# A nanobody against a putative 2OG-Fe(II) oxygenase, mutation by mutation

An aspartate sat in a loop of the target, offering a binder both a negative charge and a stretch of backbone for hydrogen bonding. Other acidic loop residues and a nearby helix filled out the site. The target was a putative 2OG-Fe(II) oxygenase from Paracoccaceae, possibly a single domain of it, and the binder was a 118-residue nanobody.

Target sequence: MQQNSISITPAWPSMLFLCEWAEHATHAPNIVSHINELASGYNEPIASGVAKSAKPAKGLIESPLNLFTTTKNESLLKLVNWISNSVKVAVSKVNGDQVPPERLQLEFSQSWFHITNDGGFHDAHTHGACSWCGIYYLVAGEAGEVSADGNAVAANGINRFYSPLSSGGLVRDYGNAYLGRGFLDVQPHDGRLVIFPSYLLHSALPYTGETDRIVMAFNTRTRAM

Starting nanobody: QVQLVETGGGLVQPGGSLKLSCAASGSISGLNGMGWYRQAPGKQRELVATMFSSGSINSEDSVKGRFTISRDNAKNTVYLQMNSLKPEDTAVYYCNAWEYRRRLKIYWGQGTQVTVSS

Computed backbone of the complex, before any changes:
Amino acid sequence: MQQNSISITPAWPSMLFLCEWAEHATHAPNIVSHINELASGYNEPIASGVAKSAKPAKGLIESPLNLFTTTKNESLLKLVNWISNSVKVAVSKVNGDQVPPERLQLEFSQSWFHITNDGGFHDAHTHGACSWCGIYYLVAGEAGEVSADGNAVAANGINRFYSPLSSGGLVRDYGNAYLGRGFLDVQPHDGRLVIFPSYLLHSALPYTGETDRIVMAFNTRTRAM
Amino acid sequence: QVQLVETGGGLVQPGGSLKLSCAASGSISGLNGMGWYRQAPGKQRELVATMFSSGSINSEDSVKGRFTISRDNAKNTVYLQMNSLKPEDTAVYYCNAWEYRRRLKIYWGQGTQVTVSS
Repeated sequence: MQQNSISITPAWPSMLFLCEWAEHATHAPNIVSHINELASGYNEPIASGVAKSAKPAKGLIESPLNLFTTTKNESLLKLVNWISNSVKVAVSKVNGDQVPPERLQLEFSQSWFHITNDGGFHDAHTHGACSWCGIYYLVAGEAGEVSADGNAVAANGINRFYSPLSSGGLVRDYGNAYLGRGFLDVQPHDGRLVIFPSYLLHSALPYTGETDRIVMAFNTRTRAM
Repeated sequence: QVQLVETGGGLVQPGGSLKLSCAASGSISGLNGMGWYRQAPGKQRELVATMFSSGSINSEDSVKGRFTISRDNAKNTVYLQMNSLKPEDTAVYYCNAWEYRRRLKIYWGQGTQVTVSS
């Protein structure tokens, strides 16, 4: 005798991974000192190249895009190693654990830091030529607050990720209630890593605080060995 | 507010030496470090050497062994001893200072010209 049943299959879900680095407090002072030393030499926008050269928005300092691949700082190298392993775990999981993390080879195609204050922000964007990206909160500062529903109740320095499902004119009935407002906000927290797919549109909302907001961002590609 | 005054630049022959000085004044108790950068005509400003308040030093590979950063804490002054100078060292040399207790603040001197030529 057959009975009624319901099964649930996610169809190409967008995934966000949240990771906490247990060694953050041990290494953060050295990394912060190193990042500020590097930043002390930046008077002009680093991205002021010929193609799309513009001064950075007030309140933003961006490093060259090769931070993780060129650093000699021992504490930052430990962080980079932990980040690499975390991304490999995320990639293994989204691929059904068919290739374990230790058999994945990860490449950082770009890596940089941002120091933000005085209303500095990042417009919504995606990343090209990579599959998985991340943001590490070295210093969250006086970041805003995200409610349990995943939306900011105070927006200062929040990273916002936008649903790719907003195209197509969705009706606003209870059937679409699970889609929320079409975005998810990530709570900044010292030592937190957010790993997300490169296709997700995301932004950093304006930040002003007594303490600078310092994040490290990166783009990755992965091969199975 | 921090003011930085560089002195000691000038014209020197290849193989010669110069010693640059950078005196810091103003609200200097919070500084995390001071350093030297240089900018040749048509080129981007580049790091030469930095010194943290702790005494730790970081210097560019291209000047290691030839340039030495040092300081006199009583005078709040950092020095750049430049030996075995080459025409490629010709640039405006800038002193900077920074603090990041809560927010990064960067202070720059006006620069001093160093010219290495026959």

Numbering runs sequentially along each chain, without an antibody scheme; the aspartate was the target's Asp212. Every structure was predicted, and every effect came from comparing computed interfaces, with nothing measured. Each variant was compared with the parent, the best design up to that point.

## Arg103→Ile

Arg103, in the nanobody's CDR3, formed salt bridges with the target's Asp118 and Asp212 and lay against Asn117 and Glu210. The change to isoleucine was predicted to hurt binding badly. The variant had no reliable pose, probably because a hydrocarbon side chain offered these acidic loops no countercharge.

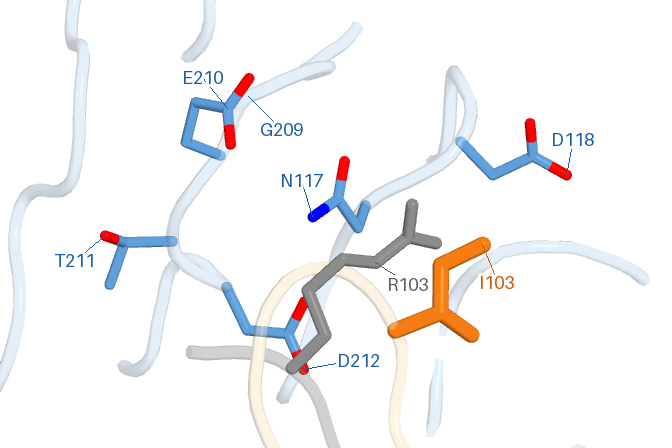
Arg103→Ile, with the old side chain in gray, the new one in orange, and target residues including Asp118, Glu210 and Asp212 in blue. Dashes in these pictures mark polar contacts in a single prediction; only those that persist from model to model count as bonds in the text.

## Asn96→Ser

Asn96, also in CDR3, hydrogen-bonded to the backbone of the target's Ser40. With serine there, predicted binding suffered severely, and the nanobody could not be placed with confidence. Serine can also make hydrogen bonds, but may have been too short to reach the helix.

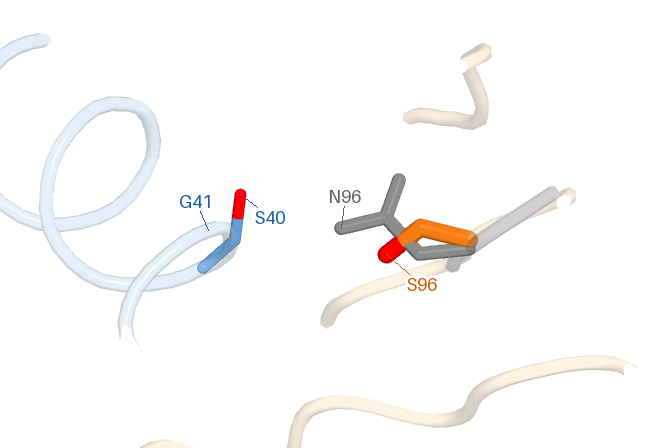
Asn96→Ser, laid onto the parent's pose, near the target's Ser40 and Gly41.

## Tyr100→Asn

CDR3's Tyr100 rested on Val32, Ser33 and Asn36 of the target helix and hydrogen-bonded to Ser33. Introduced into the binder, asparagine compromised the predicted affinity and left the pose uncertain. A small amide presumably could not cover the surface that the aromatic ring had.

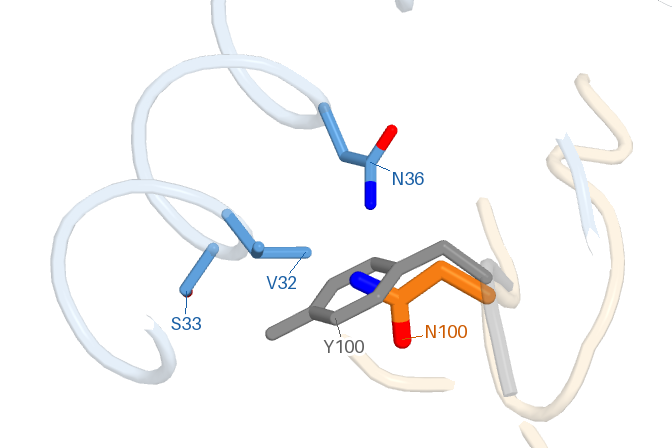
Tyr100→Asn beside the target's Val32, Ser33 and Asn36.

## Phe52→Thr

Phe52, in CDR2, leaned on the target's Glu37. After Phe52→Thr, the computed affinity was higher, and this variant became the parent. Threonine only grazed Glu37, and the nanobody's Asn58 lost its hydrogen bond to that residue, so the contacts did not explain the gain. Perhaps a bulky nonpolar ring had been an awkward neighbor for a carboxylate.

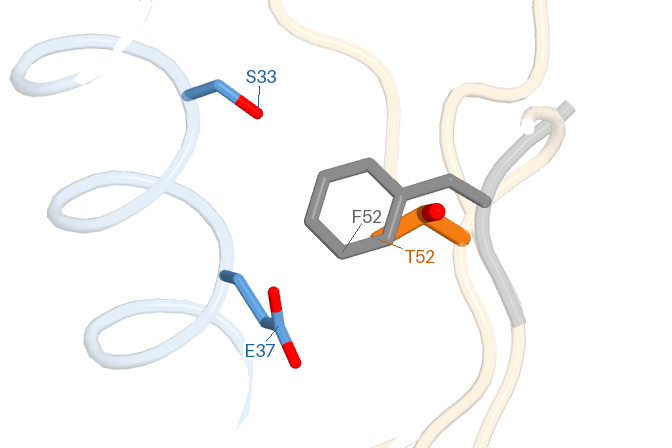
Phe52→Thr with the target's Ser33 and Glu37.

## Ile106→Leu

Ile106, late in CDR3, sat against the target's Ser40 and Asn43. The change to leucine was predicted to hurt binding. Leucine kept both partners, but the nanobody's Tyr100 lost touch with Ser33. Moving the side chain's branch farther from the backbone may have nudged the loop.

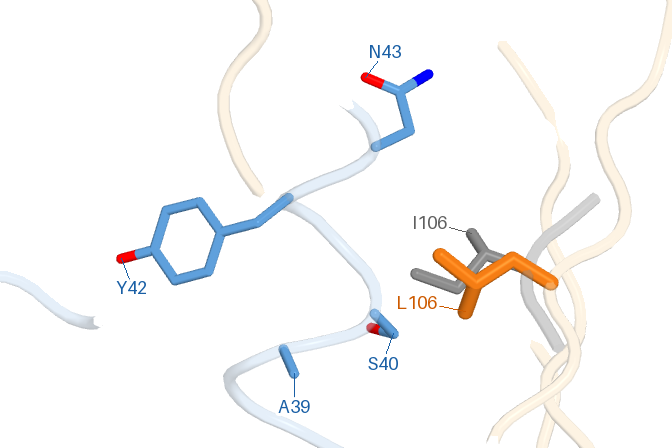
Ile106→Leu near the target's Ser40 and Asn43.

## Ile106→Ser

The same isoleucine, lying on Ser40 and Asn43, was next replaced by serine. Modelled binding was essentially unaffected, and the parent stayed. Serine kept those contacts and hydrogen-bonded to the Ser40 backbone. Elsewhere, the nanobody's Asp61 gained a salt bridge to Lys72, Asn96 a hydrogen bond to Ser40, and Arg102 a contact with Thr211. These additions may have offset the lost nonpolar surface.

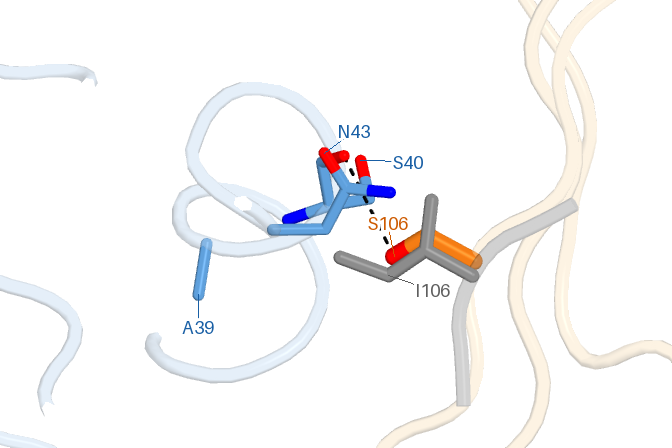
Ile106→Ser with the target's Ala39, Ser40 and Asn43.

## Tyr100→Lys

Tyr100 still covered the target's Val32, Ser33 and Asn36. Putting lysine in its place severely compromised the expected affinity, and no convincing pose emerged. Like asparagine, lysine lacks a broad, flat face, which this stretch of helix seemed to prefer.

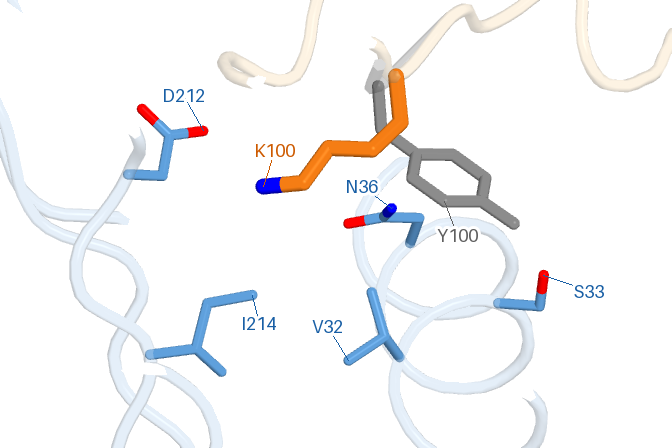
Tyr100→Lys near the target's Val32, Ser33, Asn36 and Asp212.

## Leu104→Arg

Leu104, in CDR3, nestled against the target's Asn36 and Ala39 while its backbone hydrogen-bonded to Asp212. After Leu104→Arg, the predicted affinity was lower. Arginine kept the backbone bond, touched Ala39 and Ile115, and hydrogen-bonded to the Ala39 backbone, but gave up Asn36. A long, flexible side chain probably fitted this spot less snugly than leucine.

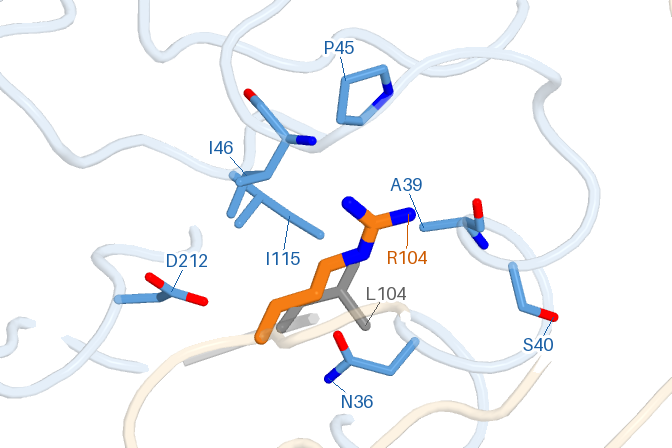
Leu104→Arg among the target's Asn36, Ala39, Ile115 and Asp212.

## Arg103→Ser

In this parent, Arg103 paired with the target's Asp118 and touched Asn117, Glu210 and Asp212. The change to serine was predicted to hurt binding greatly, and the model settled on no trustworthy pose. Polarity alone apparently could not replace arginine's reach and charge.

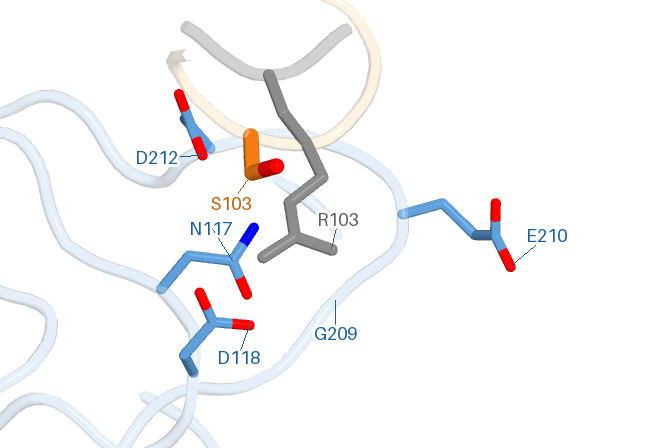
Arg103→Ser, overlaid on the parent's pose, with the target's Asp118, Glu210 and Asp212.

## Asn58→Arg

Asn58, in CDR2, by now made only glancing contact with the target's Glu37. With arginine there, computed binding improved, and the mutation joined Thr52 in the parent. Arg58 lay against Glu37, where its greater length and positive charge plausibly suited the acidic side chain.

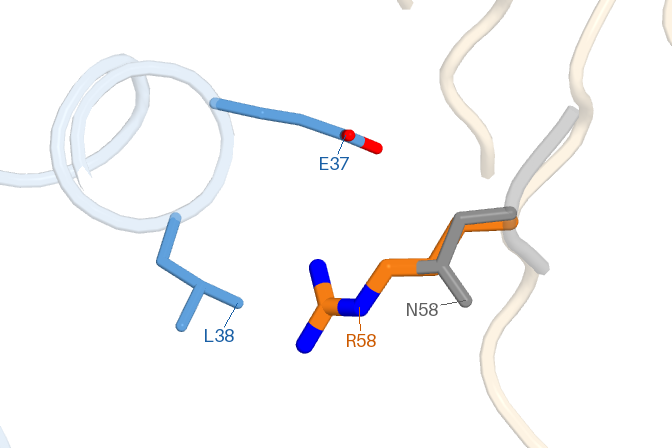
Asn58→Arg beside the target's Glu37 and Leu38.

## Ile106→Val

The nanobody's Ile106 now rested on the target's Ser40. Introduced at this position, valine improved the predicted affinity and was carried forward. It kept the Ser40 contact, and the only new feature was the framework's Lys64 approaching the target's Lys72, a pairing of like charges unlikely to help. Valine keeps isoleucine's branch near the backbone but is a carbon smaller, so it may simply have fitted more easily.

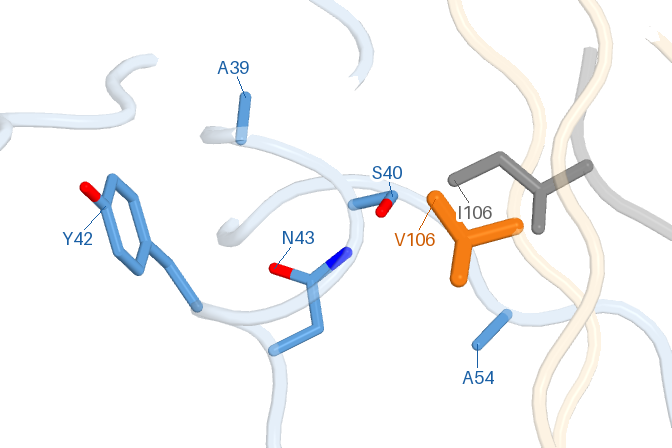
Ile106→Val near the target's Ala39, Ser40 and Asn43.

## Arg103→Gly

Here Arg103 formed salt bridges with the target's Asp118 and Asp212 and touched Asn117 and Glu210. After Arg103→Gly, the modelled affinity was far lower. Glycine made no lasting contact and the pose shifted. The nanobody's Arg58 left Glu37, and Arg102 lost its hold on Glu142 and its packing against Glu210. Together with the isoleucine and serine variants, this suggested that Arg103 anchored the whole arrangement.

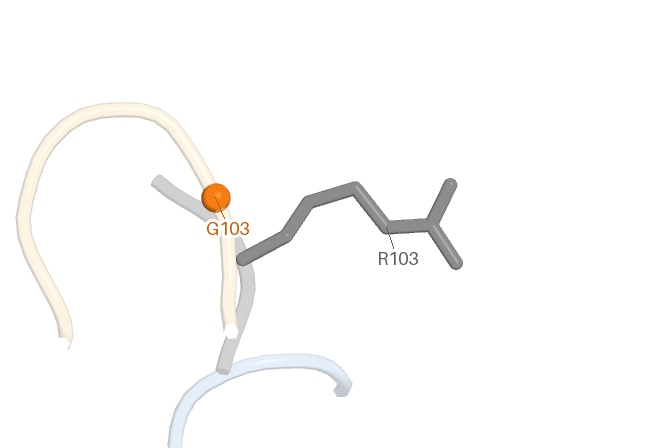
Arg103→Gly, with the parent laid onto the variant's pose and no target residues drawn.

## Arg102→Lys

CDR3's Arg102 formed salt bridges with the target's Glu142 and Glu210, hydrogen-bonded to Thr211, and paired backbone to backbone with Asp212. The change to lysine was predicted to be about neutral for binding and was not kept. Lysine retained the Glu210 salt bridge, the backbone bond and packing on Thr211, but lost the bonds to Glu142 and Thr211. The Arg58 contact with Glu37 and the close approach of Lys64 to Lys72 also disappeared. A positive charge near Glu210 and an intact backbone bond seemed to suffice.

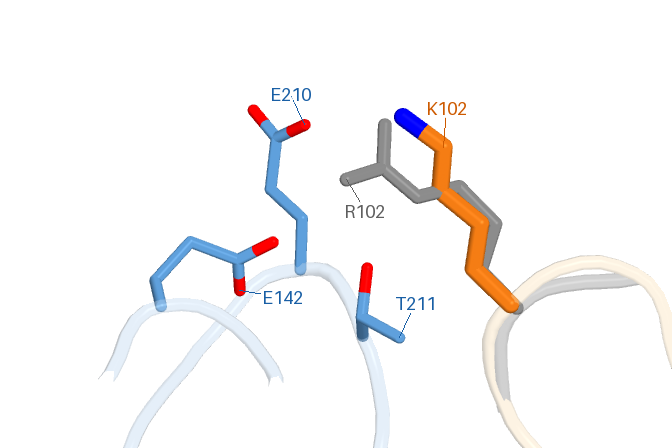
Arg102→Lys with the target's Glu142, Glu210 and Thr211.

## Thr50→Leu

Thr50, in CDR2, hydrogen-bonded to the target's Glu37. With leucine there, expected binding was largely unaffected, and the parent was retained. Leucine packed against Glu37 instead, while the nanobody's Arg58 lost that contact and Lys64 drew away from the target's Lys72. The gains and losses may have roughly cancelled.

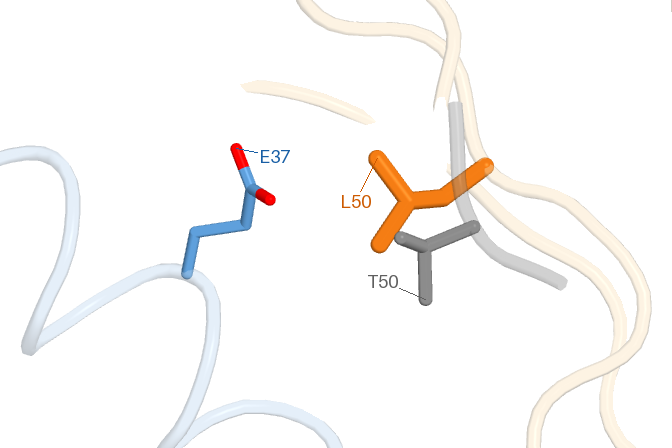
Thr50→Leu beside the target's Glu37.

## Val106→Phe

The parent's Val106 sat against the target's Ser40. Introducing phenylalanine sharply compromised the computed affinity, leaving no dependable pose. The ring was probably too large for the space between CDR3 and the end of the helix.

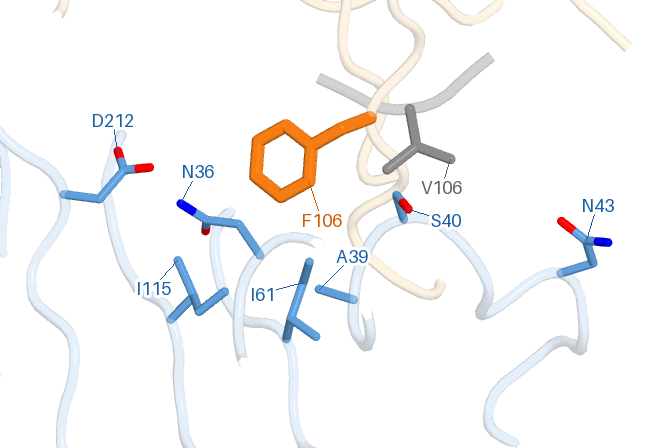
Val106→Phe near the target's Ala39, Ser40, Asn43 and Ile61.

## Val106→Gln

Glutamine was also tried in place of Val106 and its contact with the target's Ser40. After this mutation, the predicted affinity was much lower and the placement unreliable. Since serine had been tolerated here, length was a likelier cause than polarity.

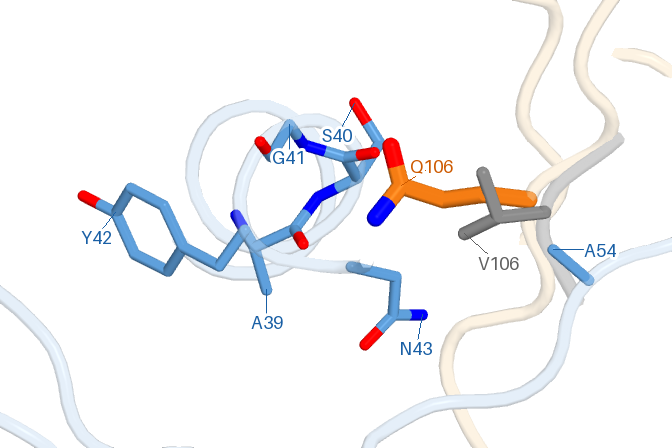
Val106→Gln, superimposed on the parent's pose, with the target's Ser40, Tyr42 and Asn43.

## Leu104→Met

Leu104 still touched the target's Asn36 and Ala39, with its backbone bonded to Asp212. The change to methionine was predicted to hurt binding badly. Methionine kept all these contacts, though the pose shifted and the nanobody's Lys64 moved away from Lys72. The contacts alone did not account for the drop. As with arginine, a longer, more flexible side chain may have seated the loop less well.

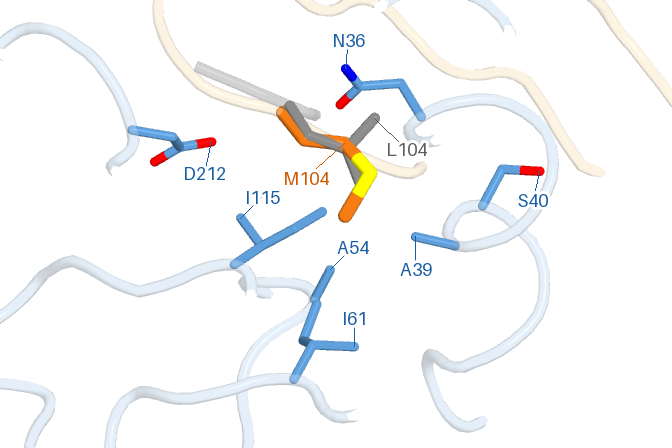
Leu104→Met among the target's Asn36, Ala39, Ile115 and Asp212.

## The resulting design

The best design carried Phe52→Thr + Asn58→Arg + Ile106→Val. It was predicted to bind far better than the starting nanobody, with a confidently modelled interface in which Arg58 formed a salt bridge with the target's Glu37.

Final nanobody: QVQLVETGGGLVQPGGSLKLSCAASGSISGLNGMGWYRQAPGKQRELVATMTSSGSIRSEDSVKGRFTISRDNAKNTVYLQMNSLKPEDTAVYYCNAWEYRRRLKVYWGQGTQVTVSS

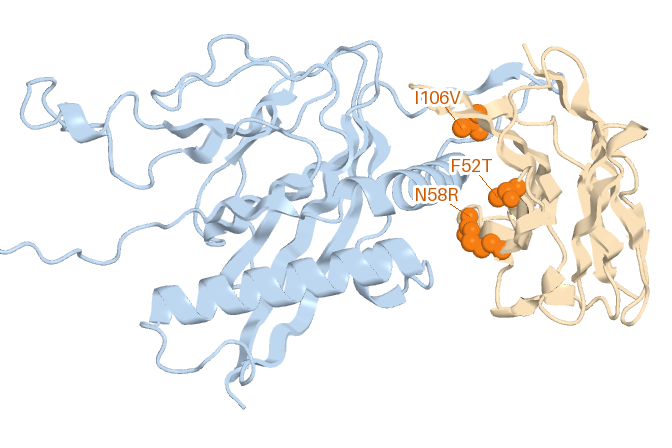
The whole final complex, with the target in pale blue, the nanobody in pale orange, and side chains that differ from the start as orange spheres.

## What this target wants from a binder

At the acidic loops, the predictions favored positive charge from CDR3. Arg103, facing the target's Asp118 and Asp212, tolerated none of the uncharged replacements tried, while position 102 accepted arginine or lysine beside Glu210. The backbones of binder residues 102 and 104 also bonded to Asp212.

Along the helix, they favored fit: tyrosine at binder position 100 over Val32 and Asn36, leucine at 104 against Asn36 and Ala39, asparagine at 96 reaching the Ser40 backbone, and a compact side chain at 106, ideally valine. Around the target's Glu37, they preferred threonine to phenylalanine at 52 and arginine to asparagine at 58, with threonine or leucine acceptable at 50. The nanobody's Tyr37, Trp98 and Trp108 also touched the helix but were never varied.

The changes to avoid, according to the predictions, were removing the charge at 103, losing the ring at 100, shortening 96, lengthening 104, and placing leucine, glutamine or phenylalanine at 106.